A nanobody against ribosomal protein L30

The most distinctive residue of this site was a phenylalanine, the second of two in a row, in a loop flanked by polar and charged side chains. It belonged to our target, 50S ribosomal protein L30 from Candidatus Woesearchaeota.

The target sequence: MADGEDQIAEIKKNLKEDKIVIGTKEVMRELQKGGLSKIFFASNPSAKTEGDISSYARVIGCPTEKLAIPNDELGTVCKKQFFISVVGIKK

The starting nanobody: EVQLVESGGGVVQPGGSLRLSCVASRIIDSLSLMAWYRQTPGNQRDWLATINSQGRTSYADSVKGRFTVSRDNAKNTVYLQMNSLRPEDTALYYCRDDDYDYWGQGTLVTVSS

The predicted pose of the binder on its target:
């Protein structure tokens, strides 16, 4: 299981590189295009968000991981005032 | 499918208060990420406030200290308490499910003397 600090560091690195896709709708759009290398969920996504994205990610072969931090903290990690349940890393 | 219905808009004098409600018309696992936005004619919708399923909140600088978002999960309802209203708060107010981009139809707030 990945260390939570390593997962956050990966997100921050990719944020600096402008490779982060934010939010359920945007992640699903990029996933359908095959443009994501990895997906991170906050600890508290809705069941619908987690289920929909995980099902499609499994079909595409895109790995998913669930963070230990909730969506308010993930929003802060991504430097947003709003909250974030899911992010994707662009290929 | 989720349907969101806003209510509580109306005409109020500057300095006044209104409480908006947003009711989900259908039971869902959670109202995970809910938010309030507003729109004036000819402009994009502006984010105002967000509340998560645990009750954590965040606000746009323009409304911080004047507006309070809250929720009643038993009623599938999110509220926006608006205090110290100003003429520039005149707008159509929407609630949104930020995960799935579901919007209500909006409720109009007019602040004028």
């Amino acid at each position: 299981m990945a260390d939570g600090e390593d997962q956050i560091a990966e997100i921050k690195k990719n944020l600096k590189e402008d490779k982060i896709v934010i939010g359920t709708k945007e992640v699903m759009r990029e996933l359908q295009k095959g443009g994501l290398s990895k997906i991170f969920f906050a600890s508290n996504p809705s069941a619908k968000t987690e289920g929909d994205i995980s099902s499609y990610a499994r079909v595409i072969g895109c790995p998913t991981e669930k963070l230990a931090i909730p969506n308010d903290e993930l929003g802060t990690v991504c430097k947003k005032q709003f909250f974030i349940s899911v992010v994707g890393i662009k290929k | 499918e989720v349907q969101l219905v806003e209510s509580g808009g109306g005409v109020v004098q500057p300095g006044g208060s209104l409480r908006l409600s947003c009711v989900a018309s259908r039971i869902i696992d959670s109202l995970s990420l809910m938010a309030w936005y507003r729109q004036t004619p000819g402009n994009q919708r502006d984010w105002l406030a967000t509340i998560n399923s645990q009750g954590r909140t965040s606000y746009a600088d323009s409304v911080k200290g004047r507006f309070t978002v809250s929720r009643d999960n038993a009623k599938n309802t999110v509220y926006l308490q608006m205090n110290s209203l100003r003429p520039e708060d005149t707008a159509l107010y929407y609630c949104r499910d930020d995960d799935y981009d579901y919007w209500g139809q909006g409720t109009l707030v007019t602040v004028s003397s």

Every structure and effect here came from computational prediction, and none was measured. Numbering ran sequentially along each chain, with no antibody scheme. Each mutant was compared with the working design, the best so far, beginning with a nanobody that the model could not place reliably on the target.

Introducing p.Tyr59Thr into the binder's CDR2 left its predicted affinity about the same. Neither version settled into a trustworthy position, so there were no contacts to compare.

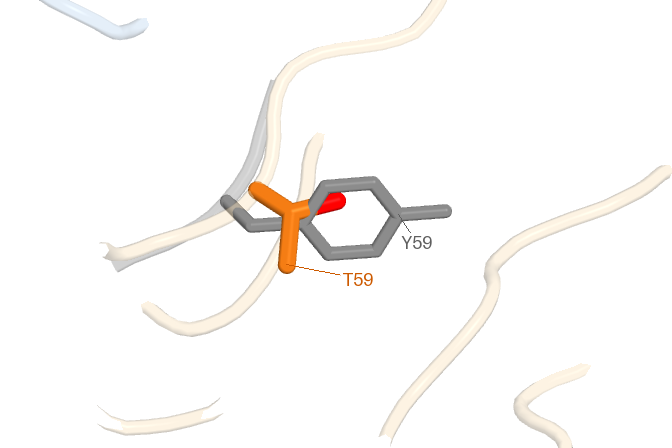
The p.Tyr59Thr site, with no target residue near enough to draw; close-ups show old side chains in gray, new ones in orange and target residues in blue. Dashes in these pictures mark polar contacts in a single prediction; the description keeps to bonds found in a majority of the models.

The pair p.Arg56Lys in CDR2 and p.Asp99Phe in CDR3 was likely a setback. Placement stayed uncertain, leaving no structural explanation.

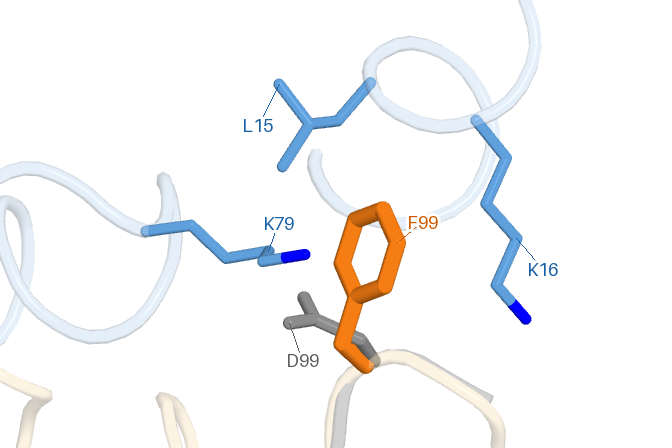
The p.Asp99Phe site near target Leu15, Lys16 and Lys79, with the old binder laid onto the new pose.

Checked in silico, p.Gln54Glu with p.Ser58Asn, both in CDR2, looked like an upgrade. A credible complex emerged. Binder Glu54 touched and hydrogen-bonded to target Asn44, while binder Asn58 bonded to the backbone of target Gln81 and rested against Phe83. These polar anchors may have helped position the loop, though neither was tested alone. Both entered the working design.

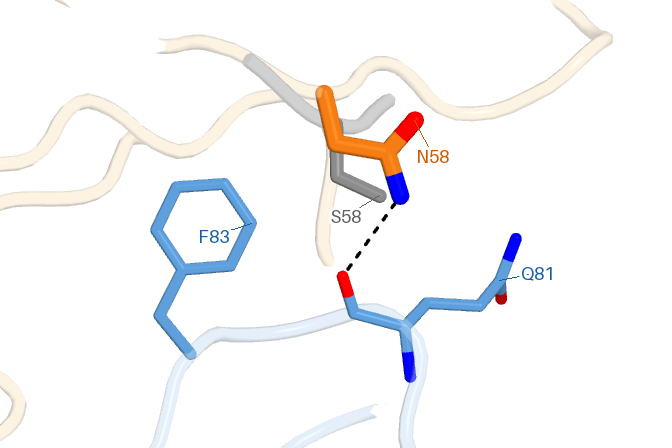
The p.Ser58Asn site with target Gln81 and Phe83.

Against the target, the CDR2 mutant p.Thr50Arg was predicted to perform far worse. Binder Thr50 had sat against target Phe83, and with arginine the model lost its reliable placement. A long, charged side chain probably did not fit there.

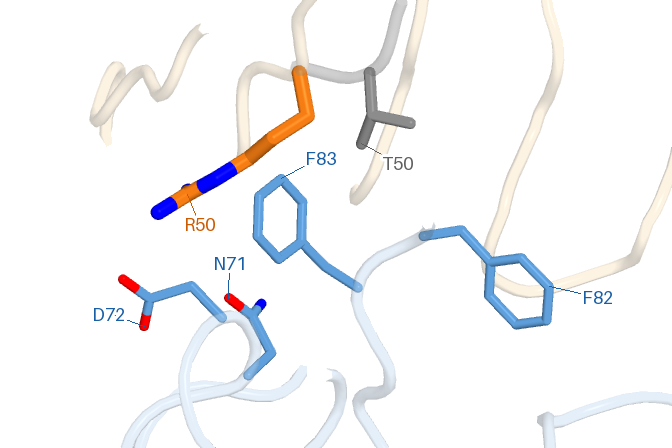
The p.Thr50Arg site with target Asn71, Asp72, Phe82 and Phe83.

Basically, p.Leu33Ala in CDR1 with p.Arg56Lys pushed predicted binding sharply downward. Binder Leu33 had covered target Phe83 and Ile84, and binder Arg56 had formed a salt bridge with target Asp72. No convincing complex remained. Lysine kept the charge whereas alanine gave up nonpolar surface, making alanine the likelier culprit, although the pair could not prove it.

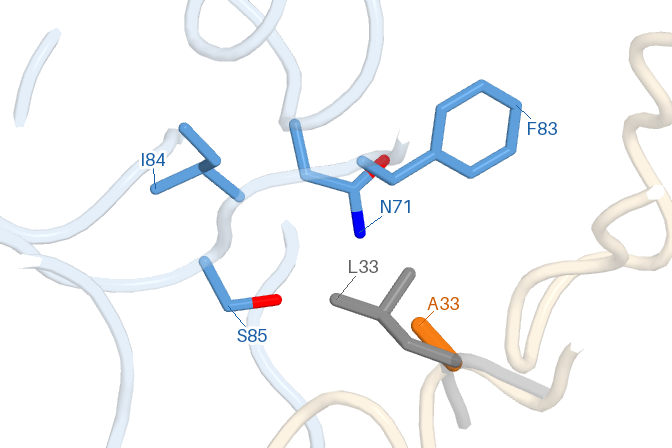
The p.Leu33Ala site with target Asn71, Phe83, Ile84 and Ser85.

The substitution p.Leu33Tyr made predicted binding much weaker. The binder again lacked a dependable position, perhaps because a rigid ring with a hydroxyl could not occupy leucine's place against target Phe83 and Ile84.

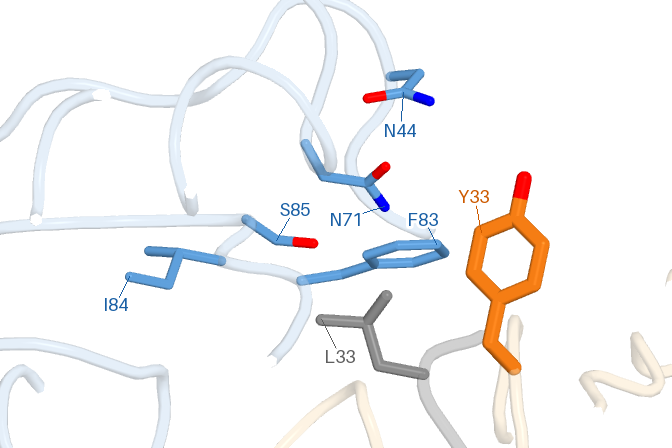
The p.Leu33Tyr site with target Asn71, Phe83 and Ile84.

Introducing p.Leu33Asp greatly lowered the predicted affinity, and the docking became unreliable. Aspartate would bring a charge against those same hydrophobic target residues, presumably at a heavy cost in lost hydration.

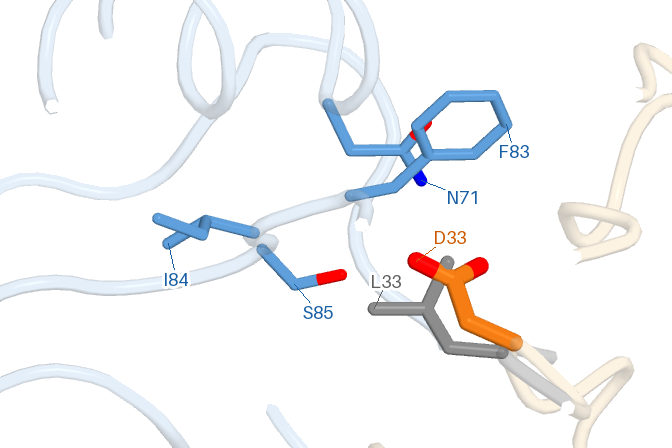
The p.Leu33Asp mutant laid onto the earlier pose, with target Phe83 and Ile84.

Together, p.Glu54Met and the CDR3 substitution p.Tyr100Arg were likely a major setback. Binder Glu54 had bonded to target Asn44, while binder Tyr100 had lain against target Thr24 and Lys48 and bonded to Asp52. The complex became uncertain, possibly because two separate anchors changed at once.

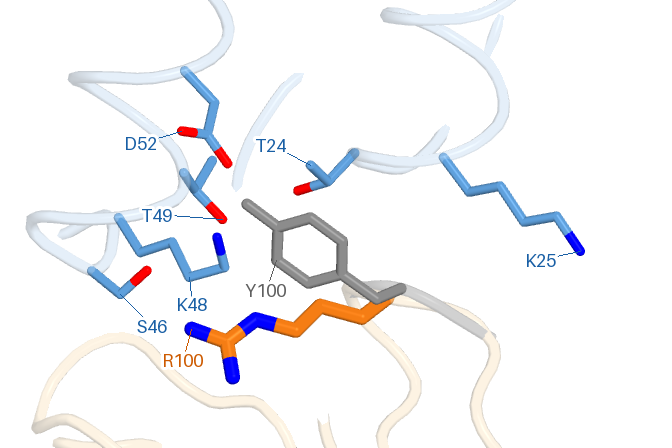
The p.Tyr100Arg site laid onto the earlier pose, with target Thr24, Lys48 and Asp52.

Checked computationally, p.Thr57Tyr in CDR2 looked like a wash. Either side chain only grazed target Phe83. Binder framework residue Trp47 gained contact with target Phe82, and binder Tyr100 bonded to the backbone of target Thr49, but neither brought a clear benefit. Thr57 stayed.

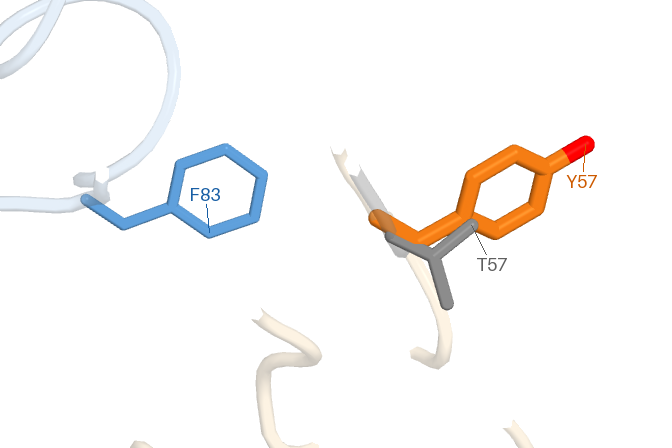
The p.Thr57Tyr site with target Phe83.

The mutant carrying p.Glu54Leu and p.Asp99His performed far worse in the prediction. Binder Asp99 had bonded to target Thr24 and, backbone to backbone, to Thr24 and Lys25. The mutant had no reliable placement. Leucine could not reproduce glutamate's bond to target Asn44, and histidine may have crowded CDR3, but their effects were inseparable.

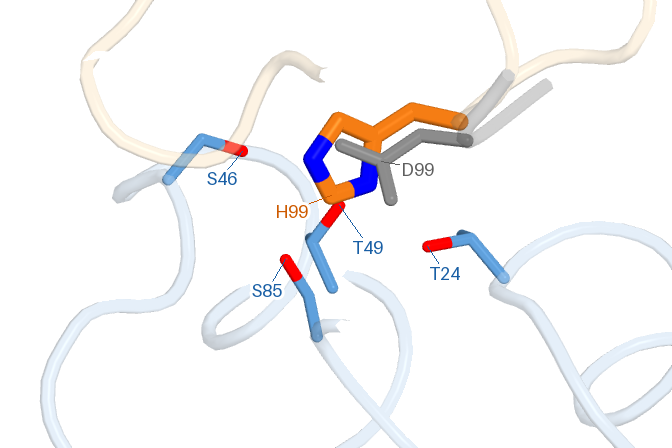
The p.Asp99His site laid onto the earlier pose, with target Thr24, Ser46, Thr49 and Ser85.

Combining p.Ser32Leu in CDR1 with p.Asn52Val in CDR2 drove predicted binding steeply downward. Binder Ser32 had touched target Ser46, and binder Asn52 had bonded to target Asn71 while leaning on Phe83. Added bulk at the first position or a lost hydrogen bond at the second could explain why no credible complex formed.

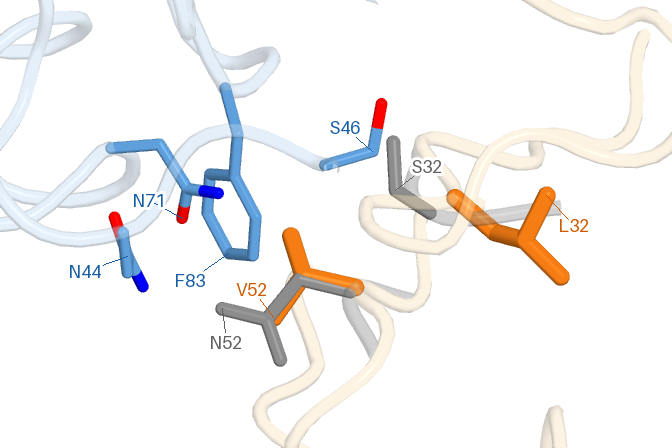
The p.Asn52Val and p.Ser32Leu sites laid onto the earlier pose, with target Ser46, Asn71 and Phe83.

The pair p.Arg56Lys and p.Asp101Gly, the latter in CDR3, made predicted binding stronger. Binder Lys56 kept the salt bridge to target Asp72 and also reached Phe83, while binder Trp47 met target Phe82. Gly101 merely brushed target Lys25, giving up aspartate's salt bridge there. Better packing around the phenylalanines may have outweighed that loss. Both substitutions joined the working design.

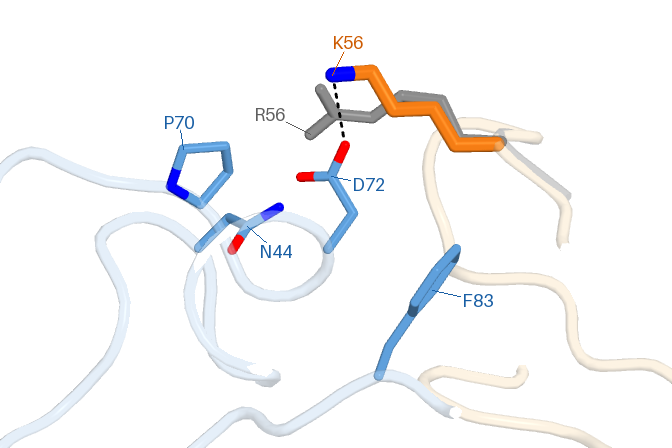
The p.Arg56Lys site with target Asn44, Pro70, Asp72 and Phe83.

Introducing p.Thr57Asp with p.Tyr100Phe lowered the predicted affinity. Binder position 57 remained peripheral. Phe100 still lay against target Thr24 and Lys48, but lost tyrosine's contact with Thr49 and its hydrogen bonds to Asp52 and the Lys48 backbone. The missing hydroxyl was a plausible cause, and a new bond from binder Asp61 to target Gln81 did not compensate.

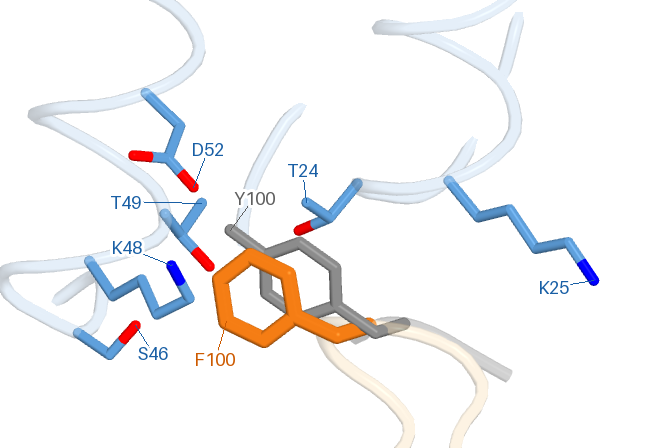
The p.Tyr100Phe site with target Thr24, Lys48, Thr49 and Asp52.

On its own, p.Tyr100Arg was likely a setback. Arginine retained only the contact with target Lys48, a like charge, and made no bond to Asp52. Binder Asp99 rearranged its hydrogen bonds, and binder Glu54 let go of target Asn44. Length apparently could not replace the ring's broad surface.

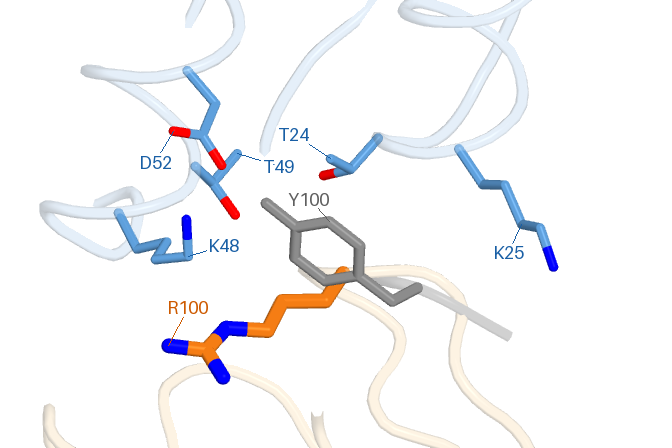
The p.Tyr100Arg site with target Thr24, Lys48 and Asp52.

Checked in silico, p.Tyr59Thr with p.Tyr100His looked like a downgrade. Binder position 59 lost its faint contact with target Gln81. His100 bonded to target Ser46 and Thr49, but gave up tyrosine's packing and its bond to Asp52, suggesting that a smaller polar ring was not enough.

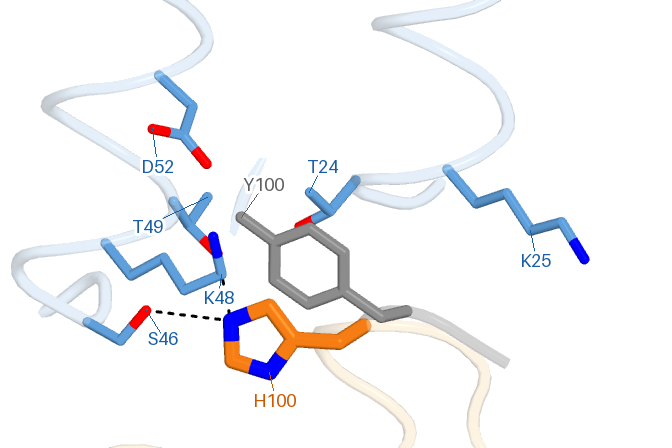
The p.Tyr100His site with target Ser46, Thr49 and Asp52.

Against the target, p.Ser32Ala was predicted to perform far better. Serine had by now only skimmed target Ser46, whereas alanine sat against it. Binder Leu33 reached target Asn71, and binder Asp99 gained bonds to Thr24 and the Ser46 backbone, although backbone bonds to target Lys25 and Lys48 were lost. Removing a hydroxyl may have let the surfaces settle more snugly. Ala32 was carried forward.

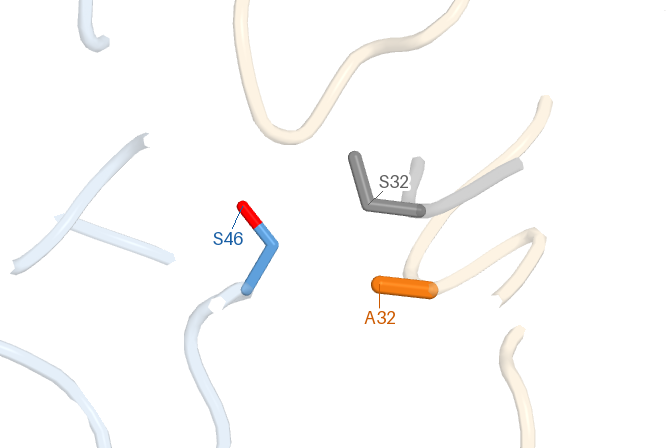
The p.Ser32Ala site with target Ser46.

Basically, p.Leu33Phe sent predicted binding far downward. Leucine had touched target Asn71 and Phe83; the ring touched Phe83, Ile84 and Ser85. Meanwhile binder Trp47 parted from target Phe82, and binder Asp99 lost its packing and backbone bond with target Ser46. The larger side chain probably displaced its neighbours, so hydrophobicity alone seemed insufficient.

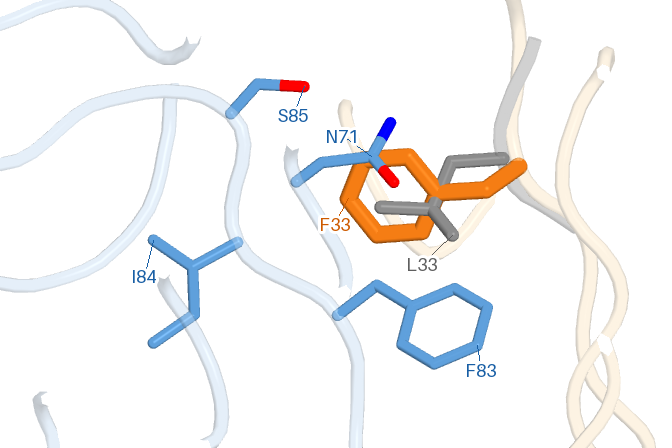
The p.Leu33Phe site with target Asn71, Phe83, Ile84 and Ser85.

The substitution p.Tyr100Val made predicted binding weaker. Tyrosine had spanned target Thr24, Lys48, Thr49 and Asp52, bonding to the last. Valine reached only Lys48, and a new contact there from binder Tyr102 apparently could not make up the difference.

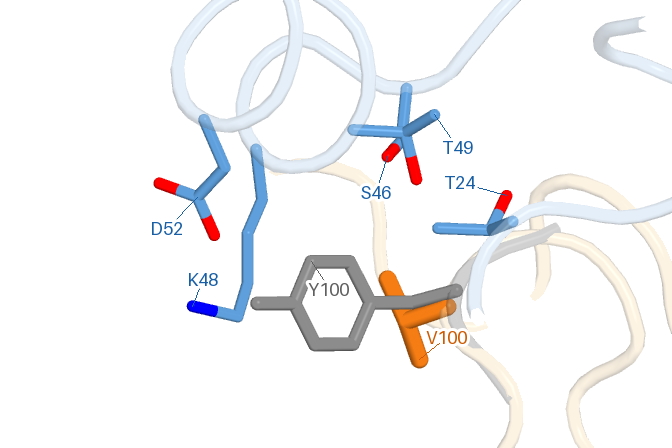
The p.Tyr100Val site with target Thr24, Lys48, Thr49 and Asp52.

Introducing p.Ala32Asp with p.Tyr102Phe in CDR3 reduced the predicted affinity. Binder Asp32 still touched target Ser46, while Phe102 lost tyrosine's marginal contact with target Lys48. Despite some new contacts elsewhere, those that binder Leu33 and Asp99 had gained with alanine disappeared. That pointed toward the larger, charged residue at 32, without isolating it.

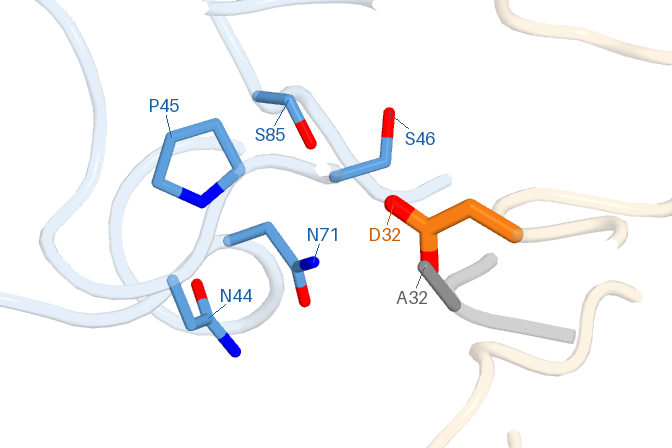
The p.Ala32Asp site with target Asn44, Pro45, Ser46, Asn71 and Ser85.

The best design overall carried p.Ser32Ala, p.Gln54Glu, p.Arg56Lys, p.Ser58Asn and p.Asp101Gly. It was predicted to bind far better than the start, with a confidently modelled interface.

Its sequence: EVQLVESGGGVVQPGGSLRLSCVASRIIDSLALMAWYRQTPGNQRDWLATINSEGKTNYADSVKGRFTVSRDNAKNTVYLQMNSLRPEDTALYYCRDDDYGYWGQGTLVTVSS

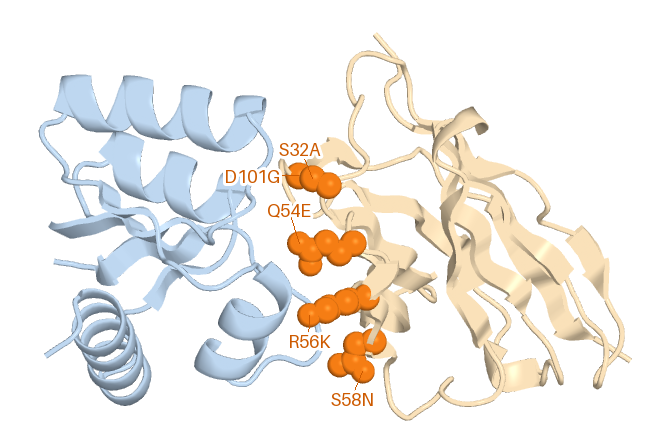
The final complex, with the target in pale blue, the binder in pale orange and side chains differing from the start as orange spheres.

So what did this target want? The predictions favored a close-fitting surround for its Phe83, supplied by binder Leu33, Thr50, Asn52, Lys56 and Asn58, with Trp47 against neighbouring Phe82. Around that core they favored polar partners: binder Asn52 for target Asn71, Asn58 and Asp61 for Gln81, and a positive charge at 56 for Asp72. Binder Glu54 was less clear-cut, since it ended up near the like charge of Asp72.

Across the rest of the site, they favored a small, nonpolar alanine at binder position 32 against target Ser46, and Asp99 hydrogen-bonding to target Thr24, Ser46, Thr49 and Ser85. At 100 they favored tyrosine, with a ring for packing and a hydroxyl to reach target Asp52. Binder positions 57 and 59 appeared more forgiving. The things to avoid, by these predictions, were rings or charge at 33, a long charged side chain at 50, probably bulk at 32, and giving up tyrosine at 100.